User: The target is DUF6434 domain-containing protein.

Target sequence: MAFDWHGGTITRDTPIGSDYRSTQNVRRFMCEQCGAGFRFDRPFMAWIRSGAPRTMGEVVDEWKRLNGETGASALP

Starting nanobody, numbered sequentially: DVQLVESGGGLVQAGGSLRVSCAASGRTSILKNYGWFRQAPGKEREFVAAINWGSGSTYYADSVKGRFTISRDSAKNTVYLQMNSLKPEDTAVYYCAATRHSSLRNPSIEELYQYWGQGTQVTVSS

Backbone model:
């Protein structure tokens, strides 16, 4: 059976395939891992769909890296 | 923020060569990959080449392989596109683009690129 991106249980090990969708279920997982302020944007969604990350854990790690760089010593 | 400025465009005869440059300024340390795209009149914008800033790894569209070379100069925060053996089909506005994403498997996807220059015109006459 294909993974249910709308209702399936997502973990850091969940594989990302061609059926991936940036659903509310995925957003909830990202908020749990990264904080309530997590939001998708177009470049981030495109990066996921490009095949660069193999698992949801890699998605979490990239978002945290991007936000670590933007918040290194000066927060808005 | 981040600004990308292309330069070096112009008119050149078929078979000739031209180098375009993309100077990055502002918070450039967040930029991990750069790309060149081009748009001919009446056509969709298309991928030309990309470079990973840190590793220097390069990627090319099939239509330009062997003729175009992307490179970087870290001291100047500048990316270059050396275009050799130019054809009339290479006539386009050439755009520099950059992304904060550290890993690219398909650099041809325009949505990956968060920052874009204004473009520089390259015209190849027959």
């Amino acid at each position: 059976m294909a993974f249910d991106w709308h209702g399936g249980t997502i973990t850091r090990d969940t594989p990302i395939g061609s059926d991936y969708r940036s659903t509310q279920n995925v957003r909830r997982f990202m908020c749990e891992q990264c904080g309530a302020g997590f939001r998708f944007d177009r470049p981030f969604m495109a990066w996921i769909r490009s095949g660069a990350p193999r698992t949801m854990g890699e998605v979490v790690d990239e978002w945290k890296r991007l936000n670590g760089e933007t918040g290194a010593s000066a927060l808005p | 923020d981040v600004q990308l400025v292309e330069s070096g465009g112009g008119l050149v005869q078929a078979g000739g060569s031209l180098r375009v440059s993309c100077a990055a300024s502002g918070r450039t340390s967040i930029l991990k990959n750069y790309g060149w795209f081009r748009q001919a009149p009446g056509k969709e914008r298309e991928f030309v080449a990309a470079i990973n800033w840190g590793s220097g790894s390069t990627y090319y569209a099939d239509s330009v392989k062997g003729r175009f070379t992307i490179s970087r100069d870290s001291a100047k925060n500048t990316v270059y596109l050396q275009m050799n053996s130019l054809k009339p089909e290479d006539t386009a506005v050439y755009y520099c683009a950059a992304t904060r994403h550290s890993s690219l498997r398909n650099p041809s996807i325009e949505e990956l690129y968060q920052y874009w220059g204004q473009g520089t015109q390259v015209t190849v006459s027959s």

Everything said here about structures and binding comes from computation rather than measurement.

The first step is I30M/I109L/E111Y. In the binder's CDR1, I30 grazes target E69. In CDR3, I109 rests against target S50 and E111 forms a salt bridge with target R49. Is this predicted to harm or help the complex?

Reply: It is predicted to do great harm, so the starting design remains the current lead. The variant has no reliable placement on the target. Tyrosine cannot form the salt bridge, but the blame could lie with any of the replacements.

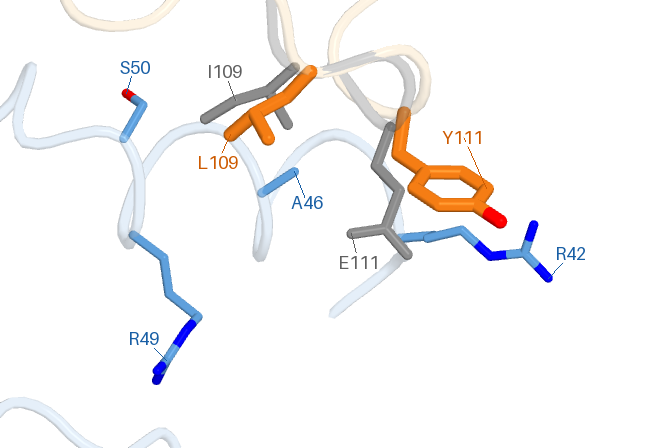
E111Y and I109L near target R42, A46, R49 and S50, with old side chains gray, new ones orange and target residues blue. The close-ups each come from a single predicted structure, whose polar contacts are dashed; only those that persist from model to model count as bonds in the text.

User: Binder K32, in CDR1, pairs with target E69 and sits near the like charge of R65. If we make K32R, do we lose predicted affinity?

Reply: No, it is about the same, and the lead stays. Arginine keeps the positive charge, along with both the salt bridge and the unfavorable neighbor.

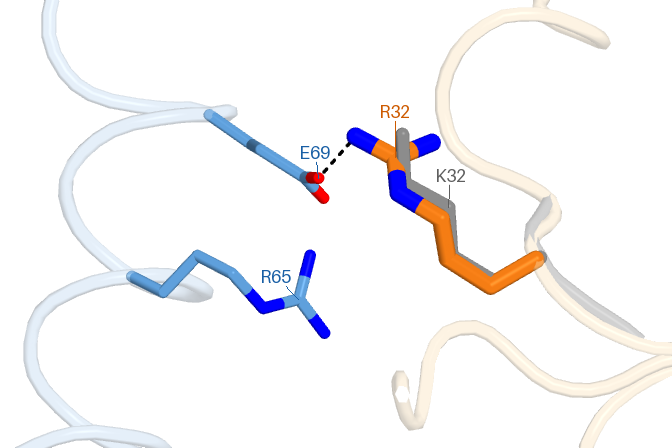
K32R beside target R65 and E69.

User: Next is R100W/I109T/L112A, all in CDR3. R100 hydrogen-bonds with target R65 and L66 and leans on L66, I109 meets S50, and L112 lies against A46 and W47. Does modelled binding weaken or strengthen?

Reply: It weakens sharply, with no dependable pose, and the variant is dropped. Added bulk at 100 or lost hydrophobic surface at 109 and 112 could each contribute.

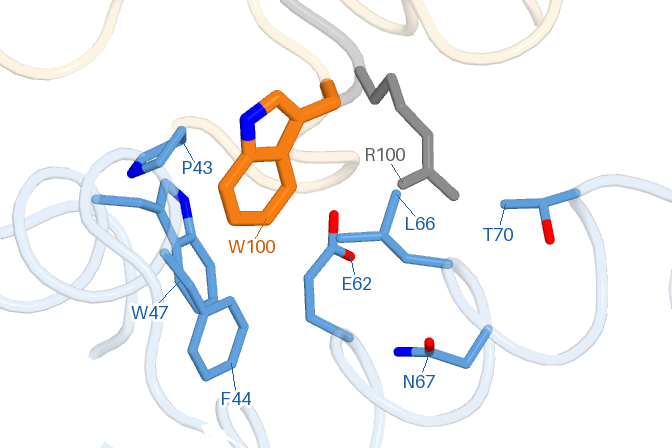
R100W with target P43, F44, W47, E62, L66, N67 and T70.

User: How should I30L rank against the current lead, where I30 only brushes target E69?

Reply: Level with it in predicted binding, so I30 stays. Leucine makes fuller contact with E69, but a hydrocarbon probably gains little beside a charged side chain.

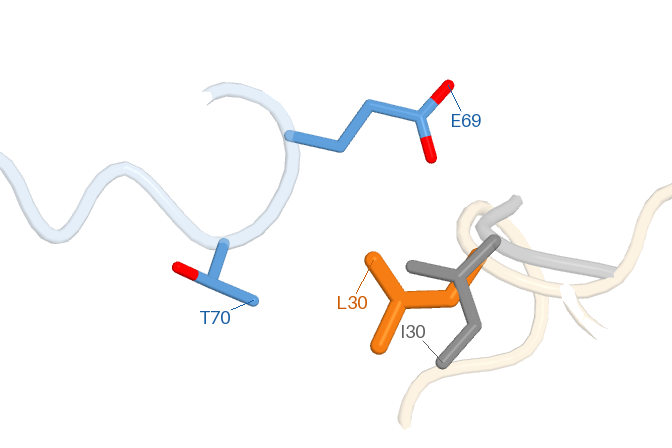
I30L near target E69 and T70.

User: R100G removes the side chain that leans on target L66 and hydrogen-bonds to its backbone. Does that reduce the binder's expected hold?

Reply: No, the expected hold is much the same, and the lead is unchanged. Glycine keeps the backbone bond to target R65. Binder R27 takes over the bond to L66, and H101 gains contact with P43 and L66. These gains may offset the losses, which include the K32 salt bridge and the bond from S103 to target W47.

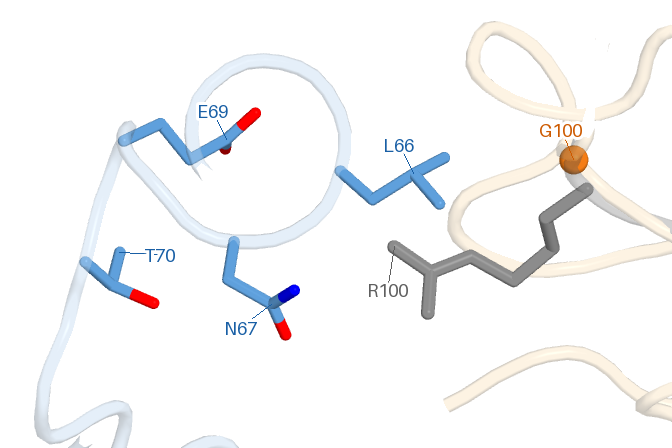
R100G with target L66, N67, E69 and T70.

User: In CDR3, the S103 backbone bonds to target W47, E111 pairs with R49, and Q114 touches P43. Is S103P/E111D/Q114D harmful or helpful in the predictions?

Reply: Neither; it is roughly neutral and is not kept. P103 and D114 retain the old contacts, while the shorter D111 lies against target R42 instead of pairing with R49. Binder R100 gains a salt bridge to target D41 and H101 reaches P43, but S102 loses its bonds to E62, which looks like an even trade.

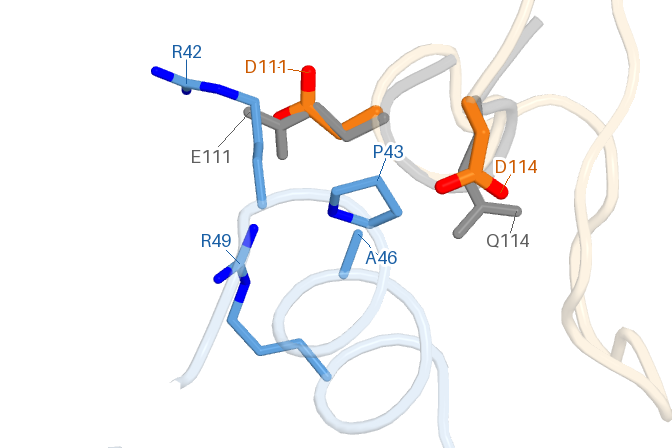
E111D and Q114D near target R42, P43, A46 and R49.

User: If we make I109A, trimming the side chain that meets target S50, do we lose affinity?

Reply: Yes, predicted affinity falls and the pose becomes uncertain, so I109 stays. Its branched hydrophobic side chain may help shape CDR3, beyond simply touching S50.

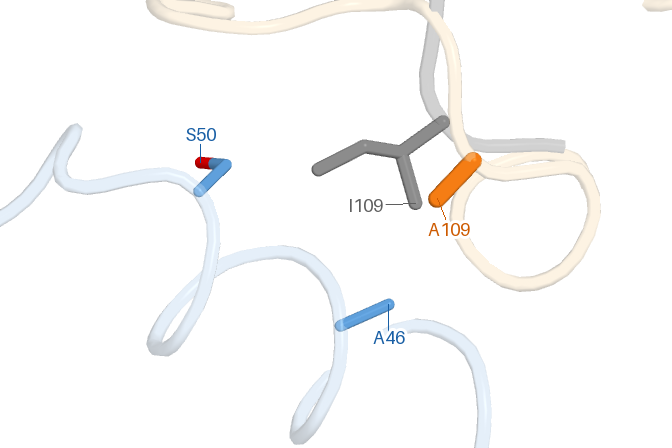
I109A beside target A46 and S50.

User: Now comes K32R/R100G/E111D. K32 pairs with target E69 near R65, R100 engages R65 and L66, and E111 pairs with R49. Does binding weaken or strengthen?

Reply: It is predicted to strengthen, and this becomes the current lead. R32 lies against target R65 despite their like charges, G100 keeps its backbone bond to R65, and D111 meets R42. Binder R27 bonds to L66 and H101 spreads onto P43 and L66, while the S103 bond to W47 and the I109 contact with S50 disappear.

The loops may settle better in this arrangement. K32R and R100G were each neutral alone, and E111D has no separate test, so the credit belongs to the combination.

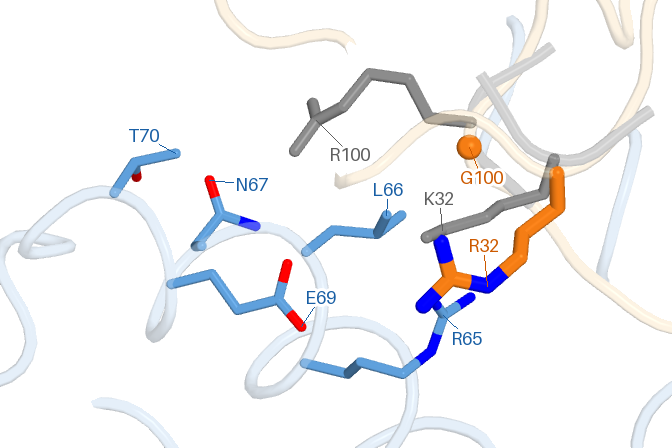
R100G and K32R with target R65, L66, N67, E69 and T70.

User: Binder S103 now just grazes target A52. Where should S103I rank against the new lead?

Reply: About level in predicted binding, so it is not adopted. Isoleucine finds no lasting partner. Binder L104 reaches target A52, but S102 loses its bonds to E62 and R105 its bond to G51, suggesting a loop that shifts without net benefit.

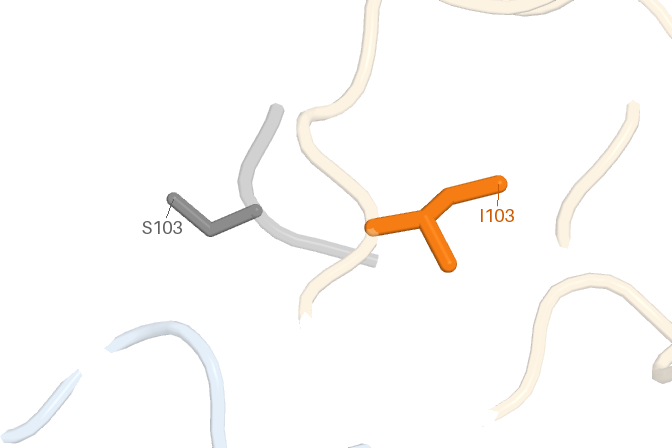
S103I, with the old binder laid onto the new pose and no target residue close enough to draw.

User: Binder R32 lies against target R65, D111 against R42, and L112 against A46 and W47. Does R32Q/D111T/L112F reduce the hold?

Reply: Yes, the predicted hold is greatly reduced, and the lead stands. No trustworthy pose emerges. Phenylalanine may crowd the space leucine fills, though the removed charges could also matter.

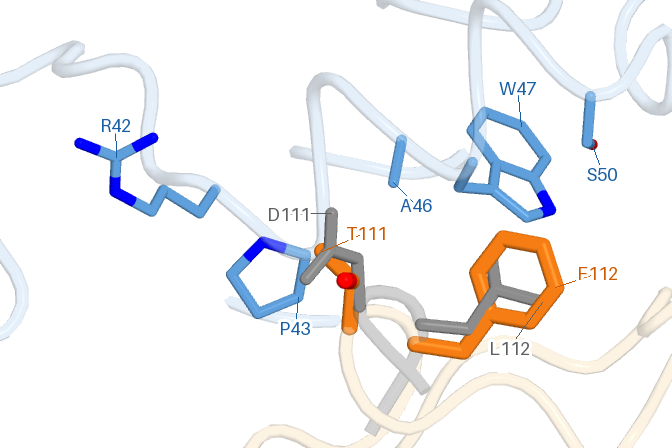
L112F and D111T near target R42, P43, A46, W47 and S50.

User: In CDR3, S102 bonds through its backbone to target W47 and E62, and through its hydroxyl to E62. Is S102Q harmful or helpful?

Reply: It is predicted to be roughly neutral, and serine stays. The hydroxyl bond goes, as does the bond from binder R105 to target G51. Glutamine keeps the backbone bonds, which probably matter more here.

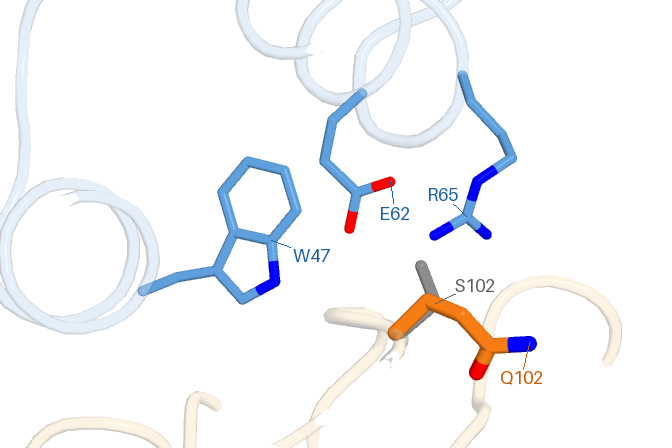
S102Q with target W47, E62 and R65.

User: In CDR1, R27 bonds to the backbone of target L66 and touches T70. In CDR3, H101 nestles among P43, F44, W47 and L66 and bonds to E62. If we make R27Y/H101F, do we lose affinity?

Reply: No, computed affinity is about the same, and the lead is unchanged. Y27 has no stable contact, and the backbone bond to target W47 passes from binder S102 to S103. F101 cannot bond to E62 but fills the same hydrophobic patch, suggesting that a ring's fit matters more than that bond.

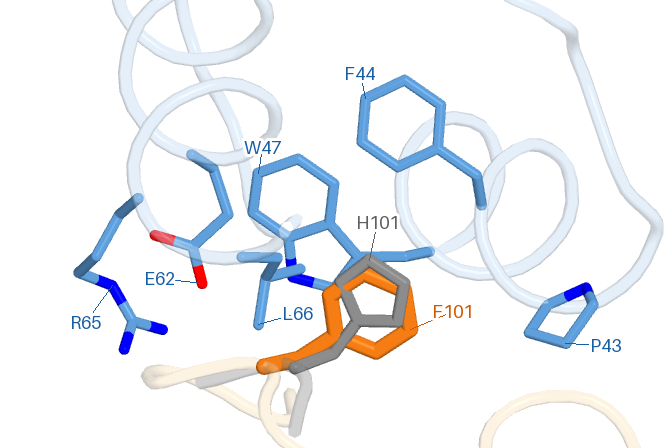
H101F among target P43, F44, W47, E62, R65 and L66.

User: Binder G100 offers only a backbone bond to target R65. Does G100N weaken or strengthen binding?

Reply: It weakens predicted binding, so glycine stays. Asparagine keeps that bond and touches target L66, and binder I109 regains S50. However, R27 loses its bond to L66 and S102 its bond to W47. A side chain here may displace its neighbors in this lead, although arginine and glycine were level in the starting design.

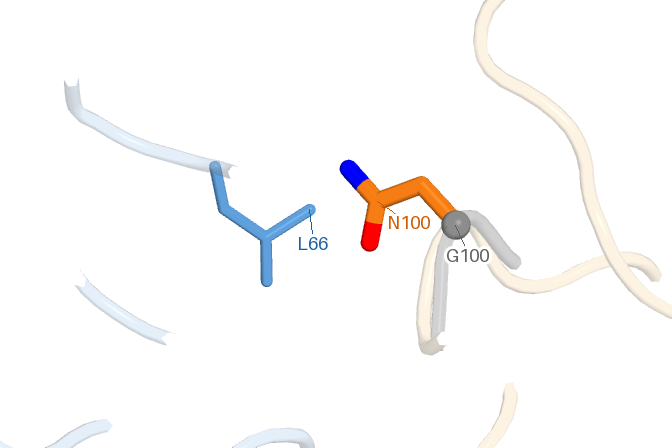
G100N beside target L66.

User: Binder L112 lies against target A46 and W47. How should L112W rank?

Reply: Far below the current lead in predicted binding, with no credible pose, so it is set aside. Tryptophan is probably too large for this spot on the target's helix. The variants containing alanine or phenylalanine here also fared badly, consistent with a need for leucine's size, though both carried other replacements.

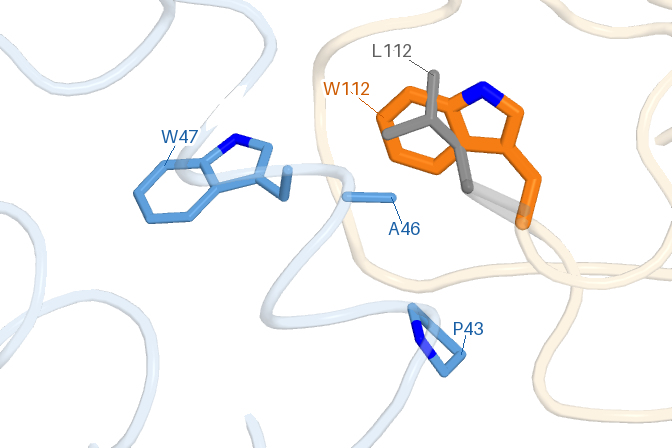
L112W near target P43, A46 and W47.

User: In the current lead, binder I30 rests on target L66. Does I30V reduce the hold?

Reply: No, the modelled hold is essentially unaffected, and I30 remains. Valine only skims target R65 and L66. Since leucine was also neutral earlier, this position seems tolerant of different aliphatic shapes.

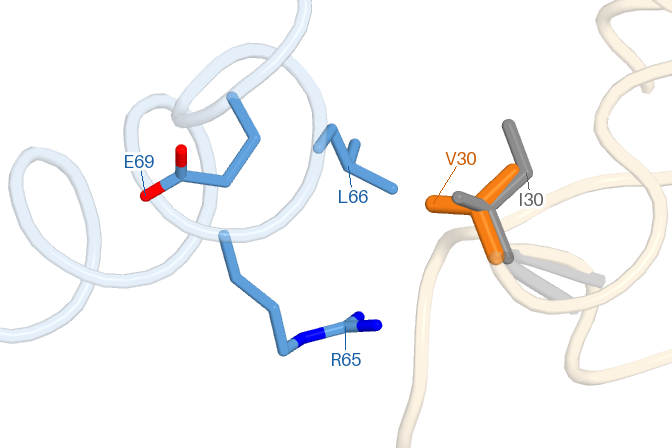
I30V near target R65, L66 and E69.

User: Y113, in CDR3, makes only glancing contact with target P43. Is Y113A harmful or helpful?

Reply: Very harmful in the prediction, which yields no convincing pose, so tyrosine stays. So light a contact does not explain the loss. The ring may instead brace CDR3 within the nanobody.

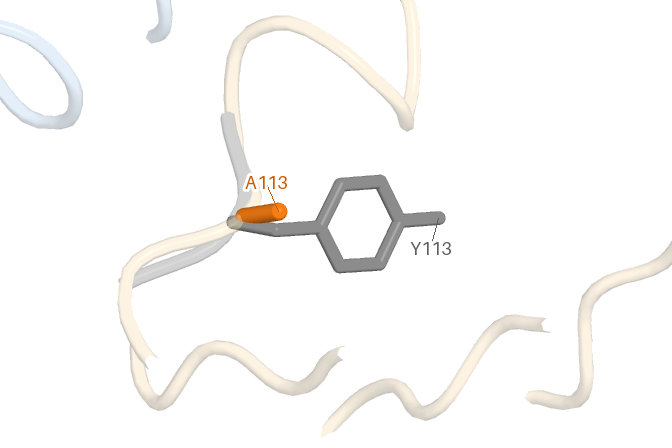
Y113A, with the variant laid onto the earlier design's pose and no target residue close enough to draw.

User: Binder S103 still just grazes target A52. If we make S103G, do we lose affinity?

Reply: No, we gain predicted affinity, and this becomes the current lead. Glycine also only grazes A52, so contacts do not explain the gain. It may allow a backbone bend less accessible to serine, isoleucine or proline.

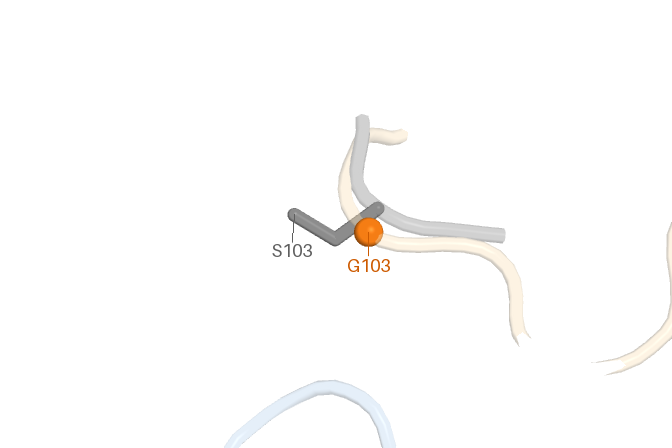
S103G, with no target residue close enough to draw.

User: In CDR3, R105 touches target G51 and bonds to its backbone, while D111 lies against R42. Does R105K/D111V weaken or strengthen binding?

Reply: It strengthens predicted binding, and both replacements are kept. K105 still touches target G51 but without the hydrogen bond, V111 contacts both R42 and A46, and binder I30 gains a backbone bond to R65. Valine may suit the methyl of A46 and the hydrocarbon stem of R42, but neither replacement is tested alone.

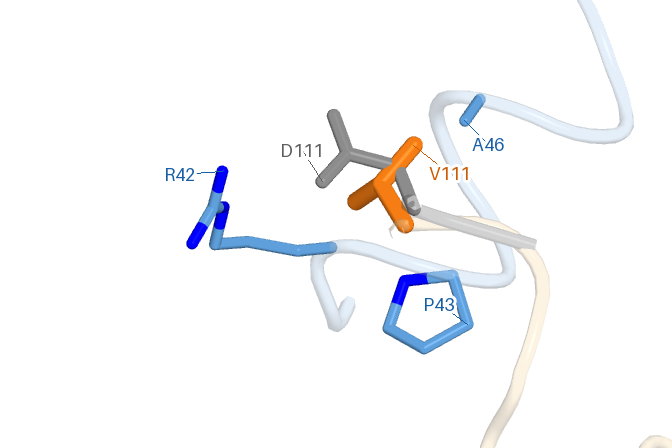
D111V with target R42, P43 and A46.

User: Which design is best overall?

Reply: That last lead, which carries K32R/R100G/S103G/R105K/E111V relative to the start. Its predicted binding is far better, and its interface is modelled with confidence.

Final sequence: DVQLVESGGGLVQAGGSLRVSCAASGRTSILRNYGWFRQAPGKEREFVAAINWGSGSTYYADSVKGRFTISRDSAKNTVYLQMNSLKPEDTAVYYCAATGHSGLKNPSIEVLYQYWGQGTQVTVSS

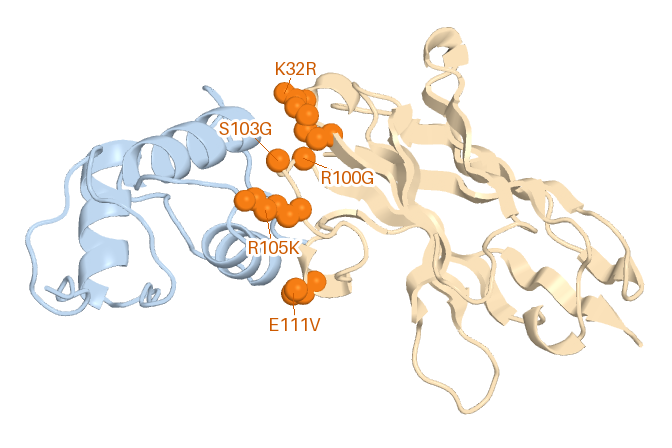
The whole final complex, with the target pale blue, the binder pale orange and side chains that differ from the start as orange spheres.

User: What does this target want from a binder?

Reply: The predictions favor a CDR3 that fits closely against the target's helices. A ring at binder position 101, histidine or phenylalanine, covers target P43, F44, W47 and L66. Leucine at 112 meets A46 and W47, flanked by valine at 111 against R42 and A46, and glutamine at 114 against P43.

Backbone hydrogen bonds run from binder 102 to target W47 and E62, and from 30 and 100 to R65. Around them, the favored design has arginines at 27 and 32, an aliphatic residue at 30, glycines at 100 and 103, and lysine at 105 beside target G51. The original salt bridges to target R49 and E69 appear dispensable.

The predictions argue against tryptophan at 112, asparagine at 100, and trimming I109 or Y113 to alanine, since those residues may support the loop even where they make little contact with the target.